User: How does this starting nanobody sit on its target, the copper chaperone CopZ from Mycoplasmatota?

Target: MKKAEYDVIGMHCVSCSMGINNILKKTKGVSEVNVELGSSKVFITYDENAVNDKLIVDQVARLGYKAVKSKEL

Nanobody: EVQLQASGGGLVQPGGSLRLSCAASGITFSRSPMSWYRQAPGKQREVVATIFIKGVIFYQDSVEGRFTISRDMAKNTVYLQMNSLKPEDTAVYFCNAFTYGEGIQEYWGQGTQVTVSS

Predicted starting complex, target first:
């Protein structure tokens, strides 16, 4: 399991954050999602054998937002 | 000027249906997520459903399977079809949208009361 932090460009609302939380939690291999609306960040815990950065970026993009990895923990 | 006009609330018996409408002016739906929120007395306002600009939909767990959000781009209107209504759905329902010009501006419609009671 790895942890990563992404900046989510365009996430400025409660419904935005809930949509991001929902789509990422439903992504196979993602075990935890914590969305921090005030800073526009999302923190994820995932199986690095099932999930890569591109998958996360693509899921967030389906809602119309842009995820940019800020650090890997 | 952005205006959101919500309508369609009312009193209905448990198991009944209502359809809420939110007509918008001054925004283009293809450039804004549109949401329905609700607030029951003594509780925090909560997201019920959102349709995102690319058409992906989010529902709160307690309404998924019973409520359907949709939009009509030609009428600039978002809808919430509410079926199998429960007393727990009693709340004031609000529609919500944003504009993304030089800054992010949030807009709320006036609330429409939904009451589910026998």
């Amino acid at each position: 399991m790895k942890k990563a932090e992404y900046d989510v460009i365009g996430m400025h609302c409660v419904s935005c954050s809930m949509g991001i939380n929902n789509i990422l939690k439903k992504t196979k291999g993602v075990s935890e999602v914590n969305v921090e609306l005030g800073s526009s960040k999302v923190f994820i815990t995932y199986d690095e054998n099932a999930v890569n950065d591109k998958l996360i970026v693509d899921q967030v993009a389906r809602l119309g937002y842009k995820a940019v990895k800020s650090k890997e923990l | 000027e952005v205006q959101l006009q919500a309508s369609g609330g009312g009193l209905v018996q448990p198991g009944g249906s209502l359809r809420l409408s939110c007509a918008a002016s001054g925004i283009t739906f293809s450039r804004s997520p549109m949401s329905w929120y609700r607030q029951a007395p003594g509780k925090q306002r909560e997201v019920v459903a959102t349709i995102f600009i690319k058409g992906v939909i989010f529902y709160q767990d307690s309404v998924e399977g019973r409520f359907t959000i949709s939009r009509d781009m030609a009428k600039n209107t978002v809808y919430l079809q509410m079926n199998s209504l429960k007393p727990e759905d009693t709340a004031v329902y609000f529609c919500n949208a944003f504009t993304y010009g030089e800054g992010i501006q949030e807009y709320w419609g006036q609330g429409t009361q939904v009451t589910v009671s026998s």

Reply: Its CDR2 lies against the target's helices, with F52 on target C16, G19, L63 and Y65, and F58 on target M18, G19 and N22. Binder S35 and Y37 hydrogen-bond to target S15, while CDR3 meets the target loop at H12 and C13. Numbering is sequential along each chain, not an antibody scheme. All structures and outcomes here are a model's predictions, plausible but untested by experiment.

User: What about S32N with F98D? S32 has no lasting target contact, and F98 rests on target C13.

Reply: Predicted binding is about the same, so the starting design remains the baseline. N32 makes no contact, D98 still meets target C13, and binder Y37 and E106 gain packing on target S15 and C13, respectively. Those gains may offset losing the ring.

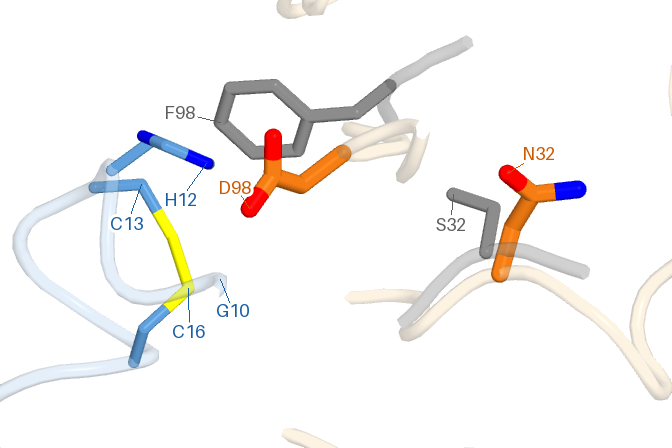
F98D and S32N, with old side chains gray, new ones orange, and target G10, H12, C13 and C16 blue. In every panel, a dashed line is a polar contact in that particular model; the text follows the consensus of the predictions, so the two can differ.

User: And S32Y with P33V? Of the old pair, only P33 reaches the target, grazing Y65.

Reply: This mutant is expected to be a stronger binder and becomes the baseline. Y32 has no lasting contact, and V33 only brushes target S15 and Y65. Binder F98 gains target C16 and binder Y100 gains target G10, while binder I53 leaves target G64. The benefit may be indirect, through loop positioning.

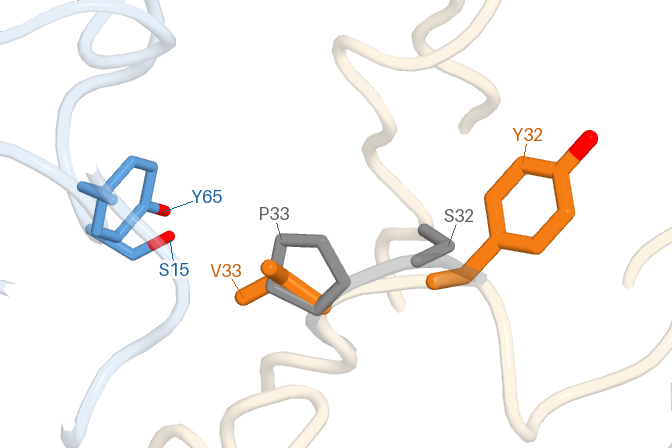
P33V and S32Y, shown with target S15 and Y65.

User: What do F29S and E106Q do? F29 is off the interface, and E106 skims target C13.

Reply: Their predicted effect is negative. Neither new residue holds a target contact. Binder Y100 gains a hydrogen bond to target G10's backbone, but binder Y37 loses its bond to target S15, and contacts with target V14 and C16 go. Perhaps F29 supports CDR1 from within.

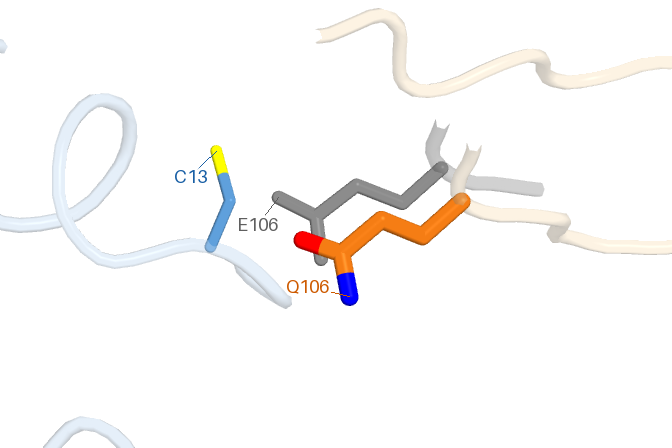
E106Q beside target C13.

User: How about F52L, replacing the ring against target C16, G19, L63 and Y65?

Reply: It is far less likely to bind, by the model, which finds no reliable placement for it. Leucine is also hydrophobic, so this patch probably needs a broad, flat ring.

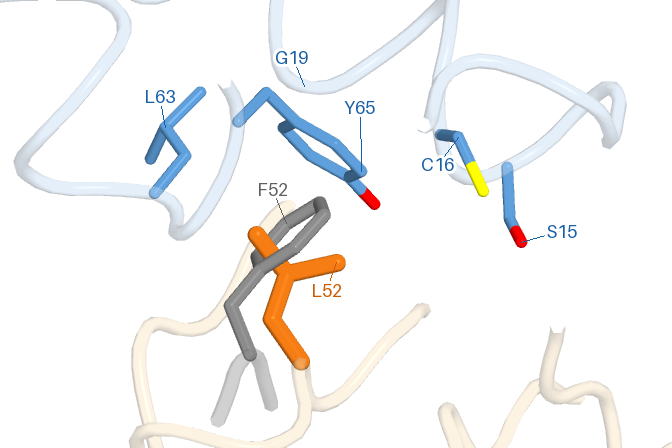
F52L among target S15, C16, G19, L63 and Y65.

User: And F52W there, together with V56E? V56 lies against target R62 and L63.

Reply: Predicted binding is weaker. W52 trades target C16 for S15 and hydrogen-bonds to target Y65, while E56 forms a salt bridge with target R62. These attractive contacts don't explain the result; tryptophan's bulk or a partly buried charge may cost more than they return.

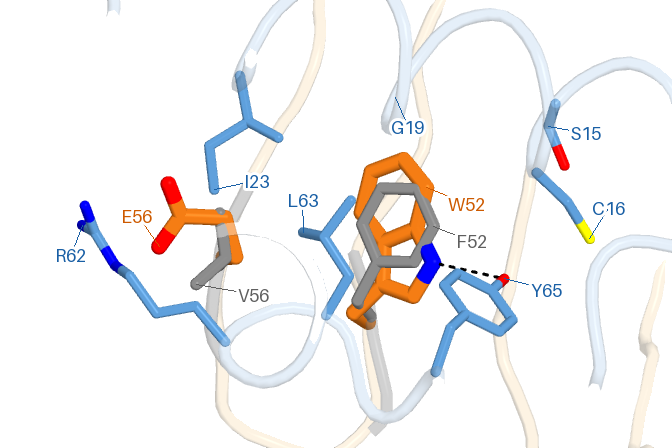
F52W and V56E with target residues including G19, R62, L63 and Y65.

User: What if that same ring changes through F52M, alongside I104P? I104 touches target H12.

Reply: The mutant is expected to be a much weaker binder, with no dependable pose. That fits a need for a ring at 52, although proline could also distort CDR3.

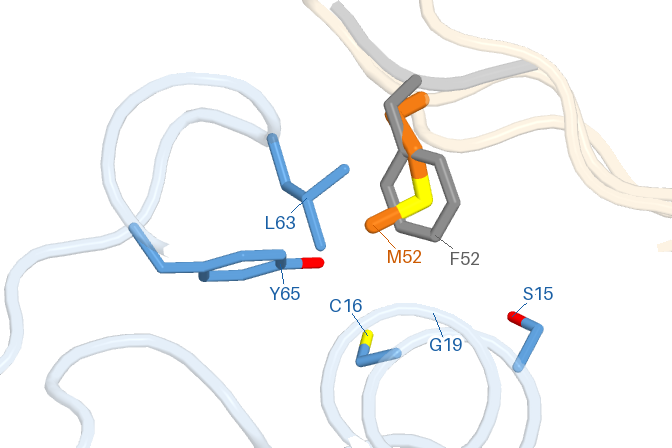
F52M facing target C16, G19, L63 and Y65.

User: How do I57L and F98H fare? I57 has no stable contact, while F98 covers target H12, C13 and C16.

Reply: They are predicted to be harmful. H98 retains only C13 of those three and hydrogen-bonds to target S15, which loses its bond with binder S35. Reduced coverage of the target loop may outweigh gains such as a salt bridge from binder E64 to target K26.

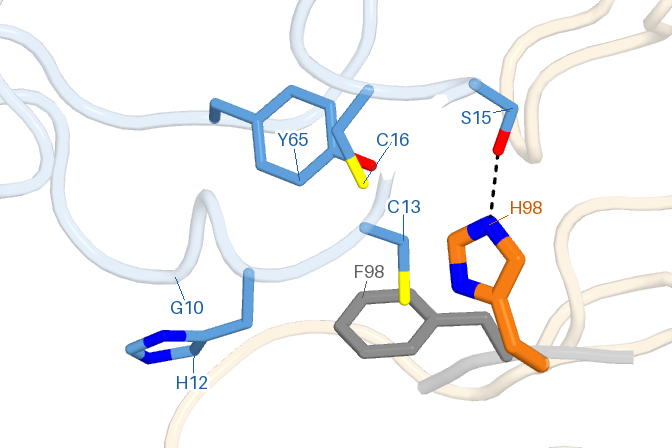
F98H near target H12, C13, S15 and C16.

User: What about F58K with F98L? F58 now sits on target M18 and N22, and F98 on target H12, C13 and C16.

Reply: Predicted binding is far weaker, and no trustworthy complex emerges. Removing both rings probably strips away important packing, but their effects can't be separated.

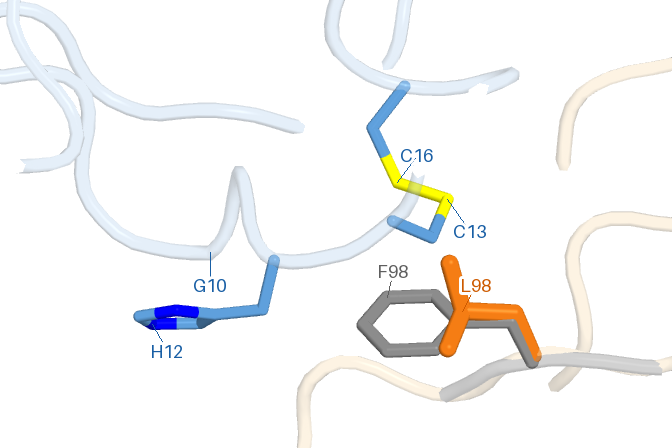
F98L, overlaid on the baseline's pose, with target G10, H12, C13 and C16.

User: And F52Y with Y100F? F52 contacts target C16, G19, L63 and Y65, and Y100 contacts target I9 and G10.

Reply: The predicted effect is positive, and both join the baseline. Y52 keeps most of the ring's packing and hydrogen-bonds to the backbone of target S15 and G19. F100 lies on target G10 and Y65, and binder F58 shifts toward target G19, I23 and L63. The new hydroxyl plausibly anchors CDR2 to the helix, though either substitution could be responsible.

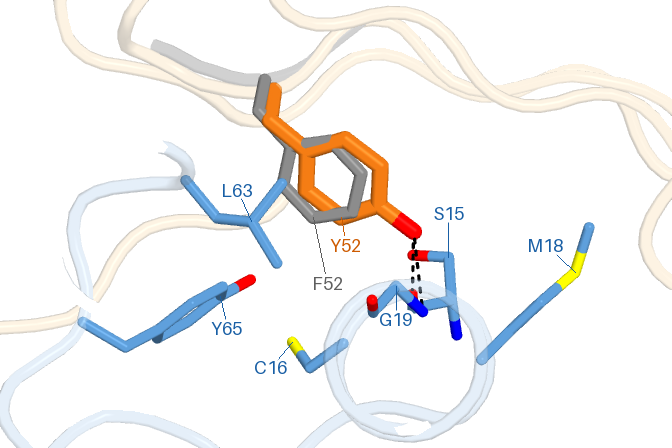
F52Y with target S15, G19, L63, Y65 and their neighbours.

User: What happens with F100P and I104T? F100 touches target G10 and Y65, and I104 target H12.

Reply: By the model, this mutant is less likely to bind. Both positions keep their partners, and binder K54 loses target G64. The contacts explain little, though smaller side chains may fit less snugly.

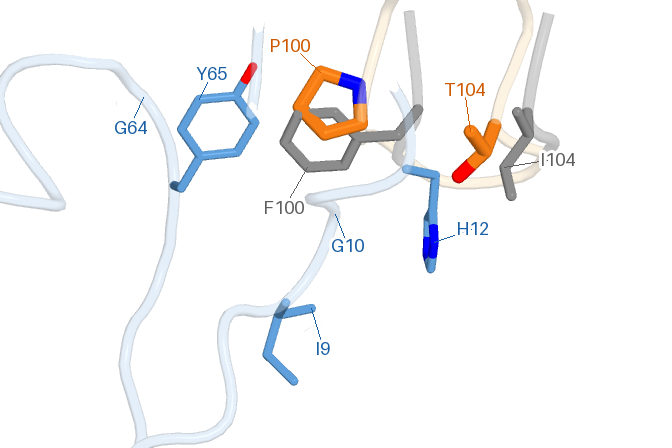
F100P and I104T near target G10, H12, G64 and Y65.

User: How about I53P with F98Q? I53 brushes target L63, and F98 still spans target H12, C13 and C16.

Reply: The pair is predicted to be very harmful. P53 has no lasting contact. Q98 keeps target C13 and hydrogen-bonds to target S15, while binder Y37 and V47 lose contacts around target V14 and S15. As with histidine, a bond to S15 seems a poor exchange for loop coverage, and proline may also strain CDR2.

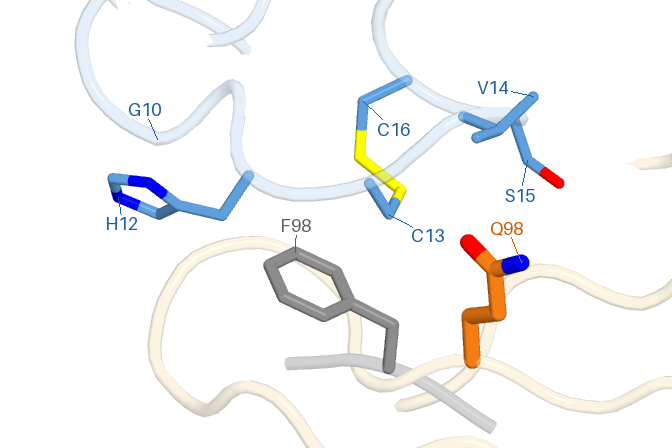
F98Q alongside target H12, C13, V14, S15 and C16.

User: And F98Y alone, on that same patch?

Reply: Predicted binding is stronger, making this the baseline. Y98 preserves the packing on target H12, C13 and C16 and adds a hydrogen bond to target G10's backbone. With no other substitution present, the added hydroxyl is the likely reason.

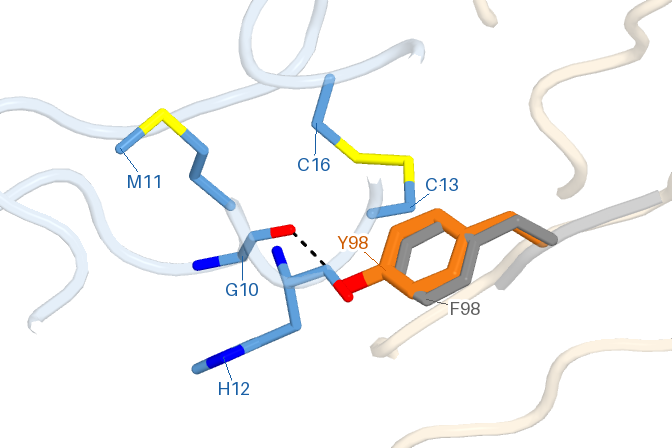
F98Y beside target G10, M11, H12, C13 and C16.

User: What of V33I with S35T? V33 grazes target S15 and Y65, and S35 hydrogen-bonds to target S15.

Reply: This is expected to be a weaker binder. I33 presses on target Y65, and T35 keeps the bond while adding packing. However, binder Y37 loses its contact with target V14 and its bond to target S15, suggesting that the extra bulk crowds this area.

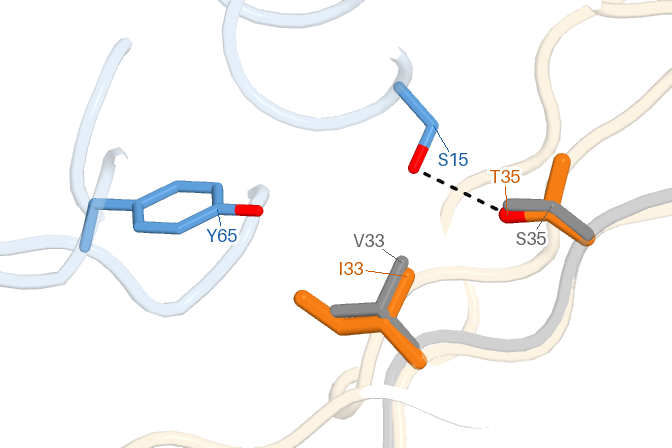
V33I and S35T next to target S15 and Y65.

User: And V56H with F100I? V56 meets target R62 and L63, and F100 target G10 and Y65.

Reply: Together they have a negative predicted effect. H56 retains only target L63, and I100 just skims target G10. Binder F58 also slides from target G19, I23 and K26 to M18. Lost packing at either substituted position could be the cause.

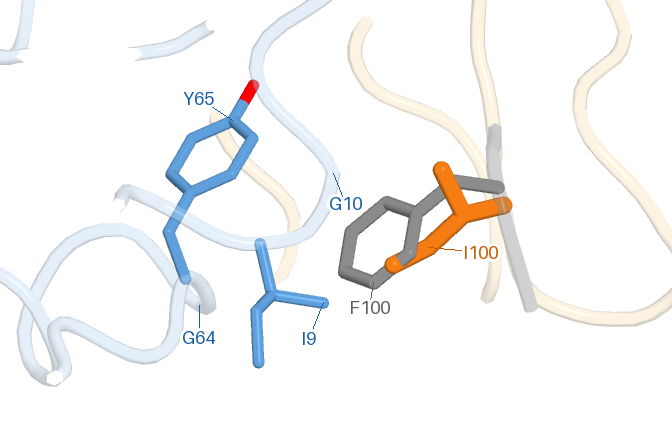
F100I with target I9, G10, G64 and Y65.

User: What does I57L do by itself, given that I57 holds no target contact?

Reply: It is predicted to be harmless but no improvement, so the baseline stays. L57 also sits clear of the target. Binder F58 makes the same slide toward target M18, so that movement seems tolerable. This also points to F98H as the liability in the earlier pairing, although the baseline differs.

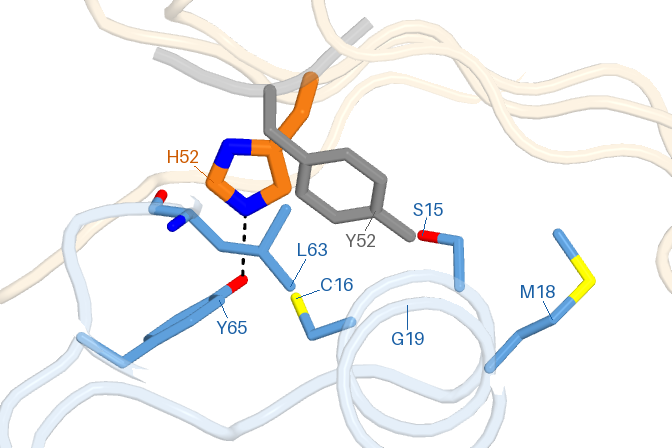
I57L, with no target residue near enough to be drawn.

User: Suppose the substitutions are Y52H and Y98S? Y52 bonds to the backbone of target S15 and G19, and Y98 to that of target G10.

Reply: The mutant is far less likely to bind, by the model, and has no convincing pose. The shorter side chains probably cannot supply the same packing and reach.

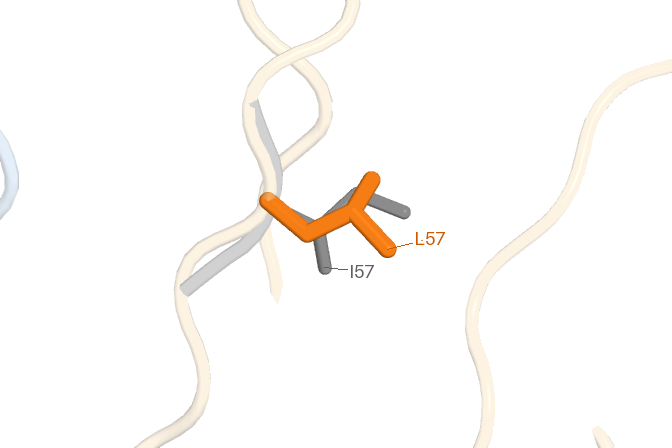
Y52H among target S15, G19, L63 and Y65.

User: Which design comes out best, and what does this target want?

Reply: The best carries S32Y, P33V, F52Y, F98Y and Y100F. It is expected to be a far stronger binder than the start, with a confidently modelled interface.

Its sequence: EVQLQASGGGLVQPGGSLRLSCAASGITFSRYVMSWYRQAPGKQREVVATIYIKGVIFYQDSVEGRFTISRDMAKNTVYLQMNSLKPEDTAVYFCNAYTFGEGIQEYWGQGTQVTVSS

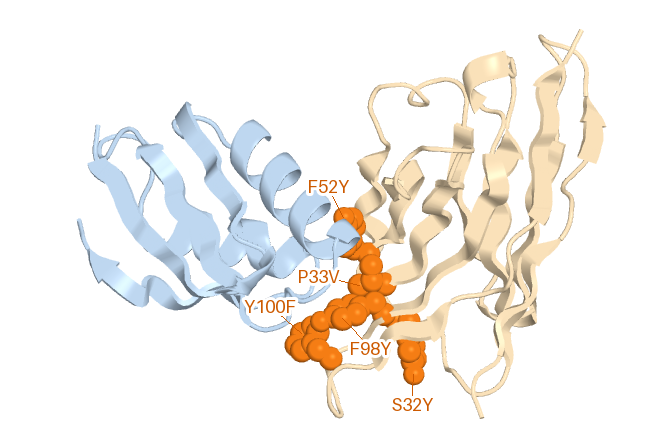
The whole final complex, with the target pale blue, the binder pale orange and side chains that differ from the start as orange spheres.

The predictions favor tyrosines at binder 52 and 98, where a ring can pack while its hydroxyl reaches the target backbone. Y52 works against target S15, G19, L63 and Y65, and Y98 against target G10, H12, C13 and C16. Around them, the predictions favor keeping the binder's aromatic F58 and F100, hydrophobic V56 and I104, and small S35 beside Y37 to hold target S15, though that evidence comes from paired substitutions. They disfavor non-aromatic residues at 52, and mutants with smaller residues at 98, prolines at 53, 100 or 104, or extra bulk at 33 and 35 bring no predicted gain. New polar contacts appear most useful when the existing packing survives.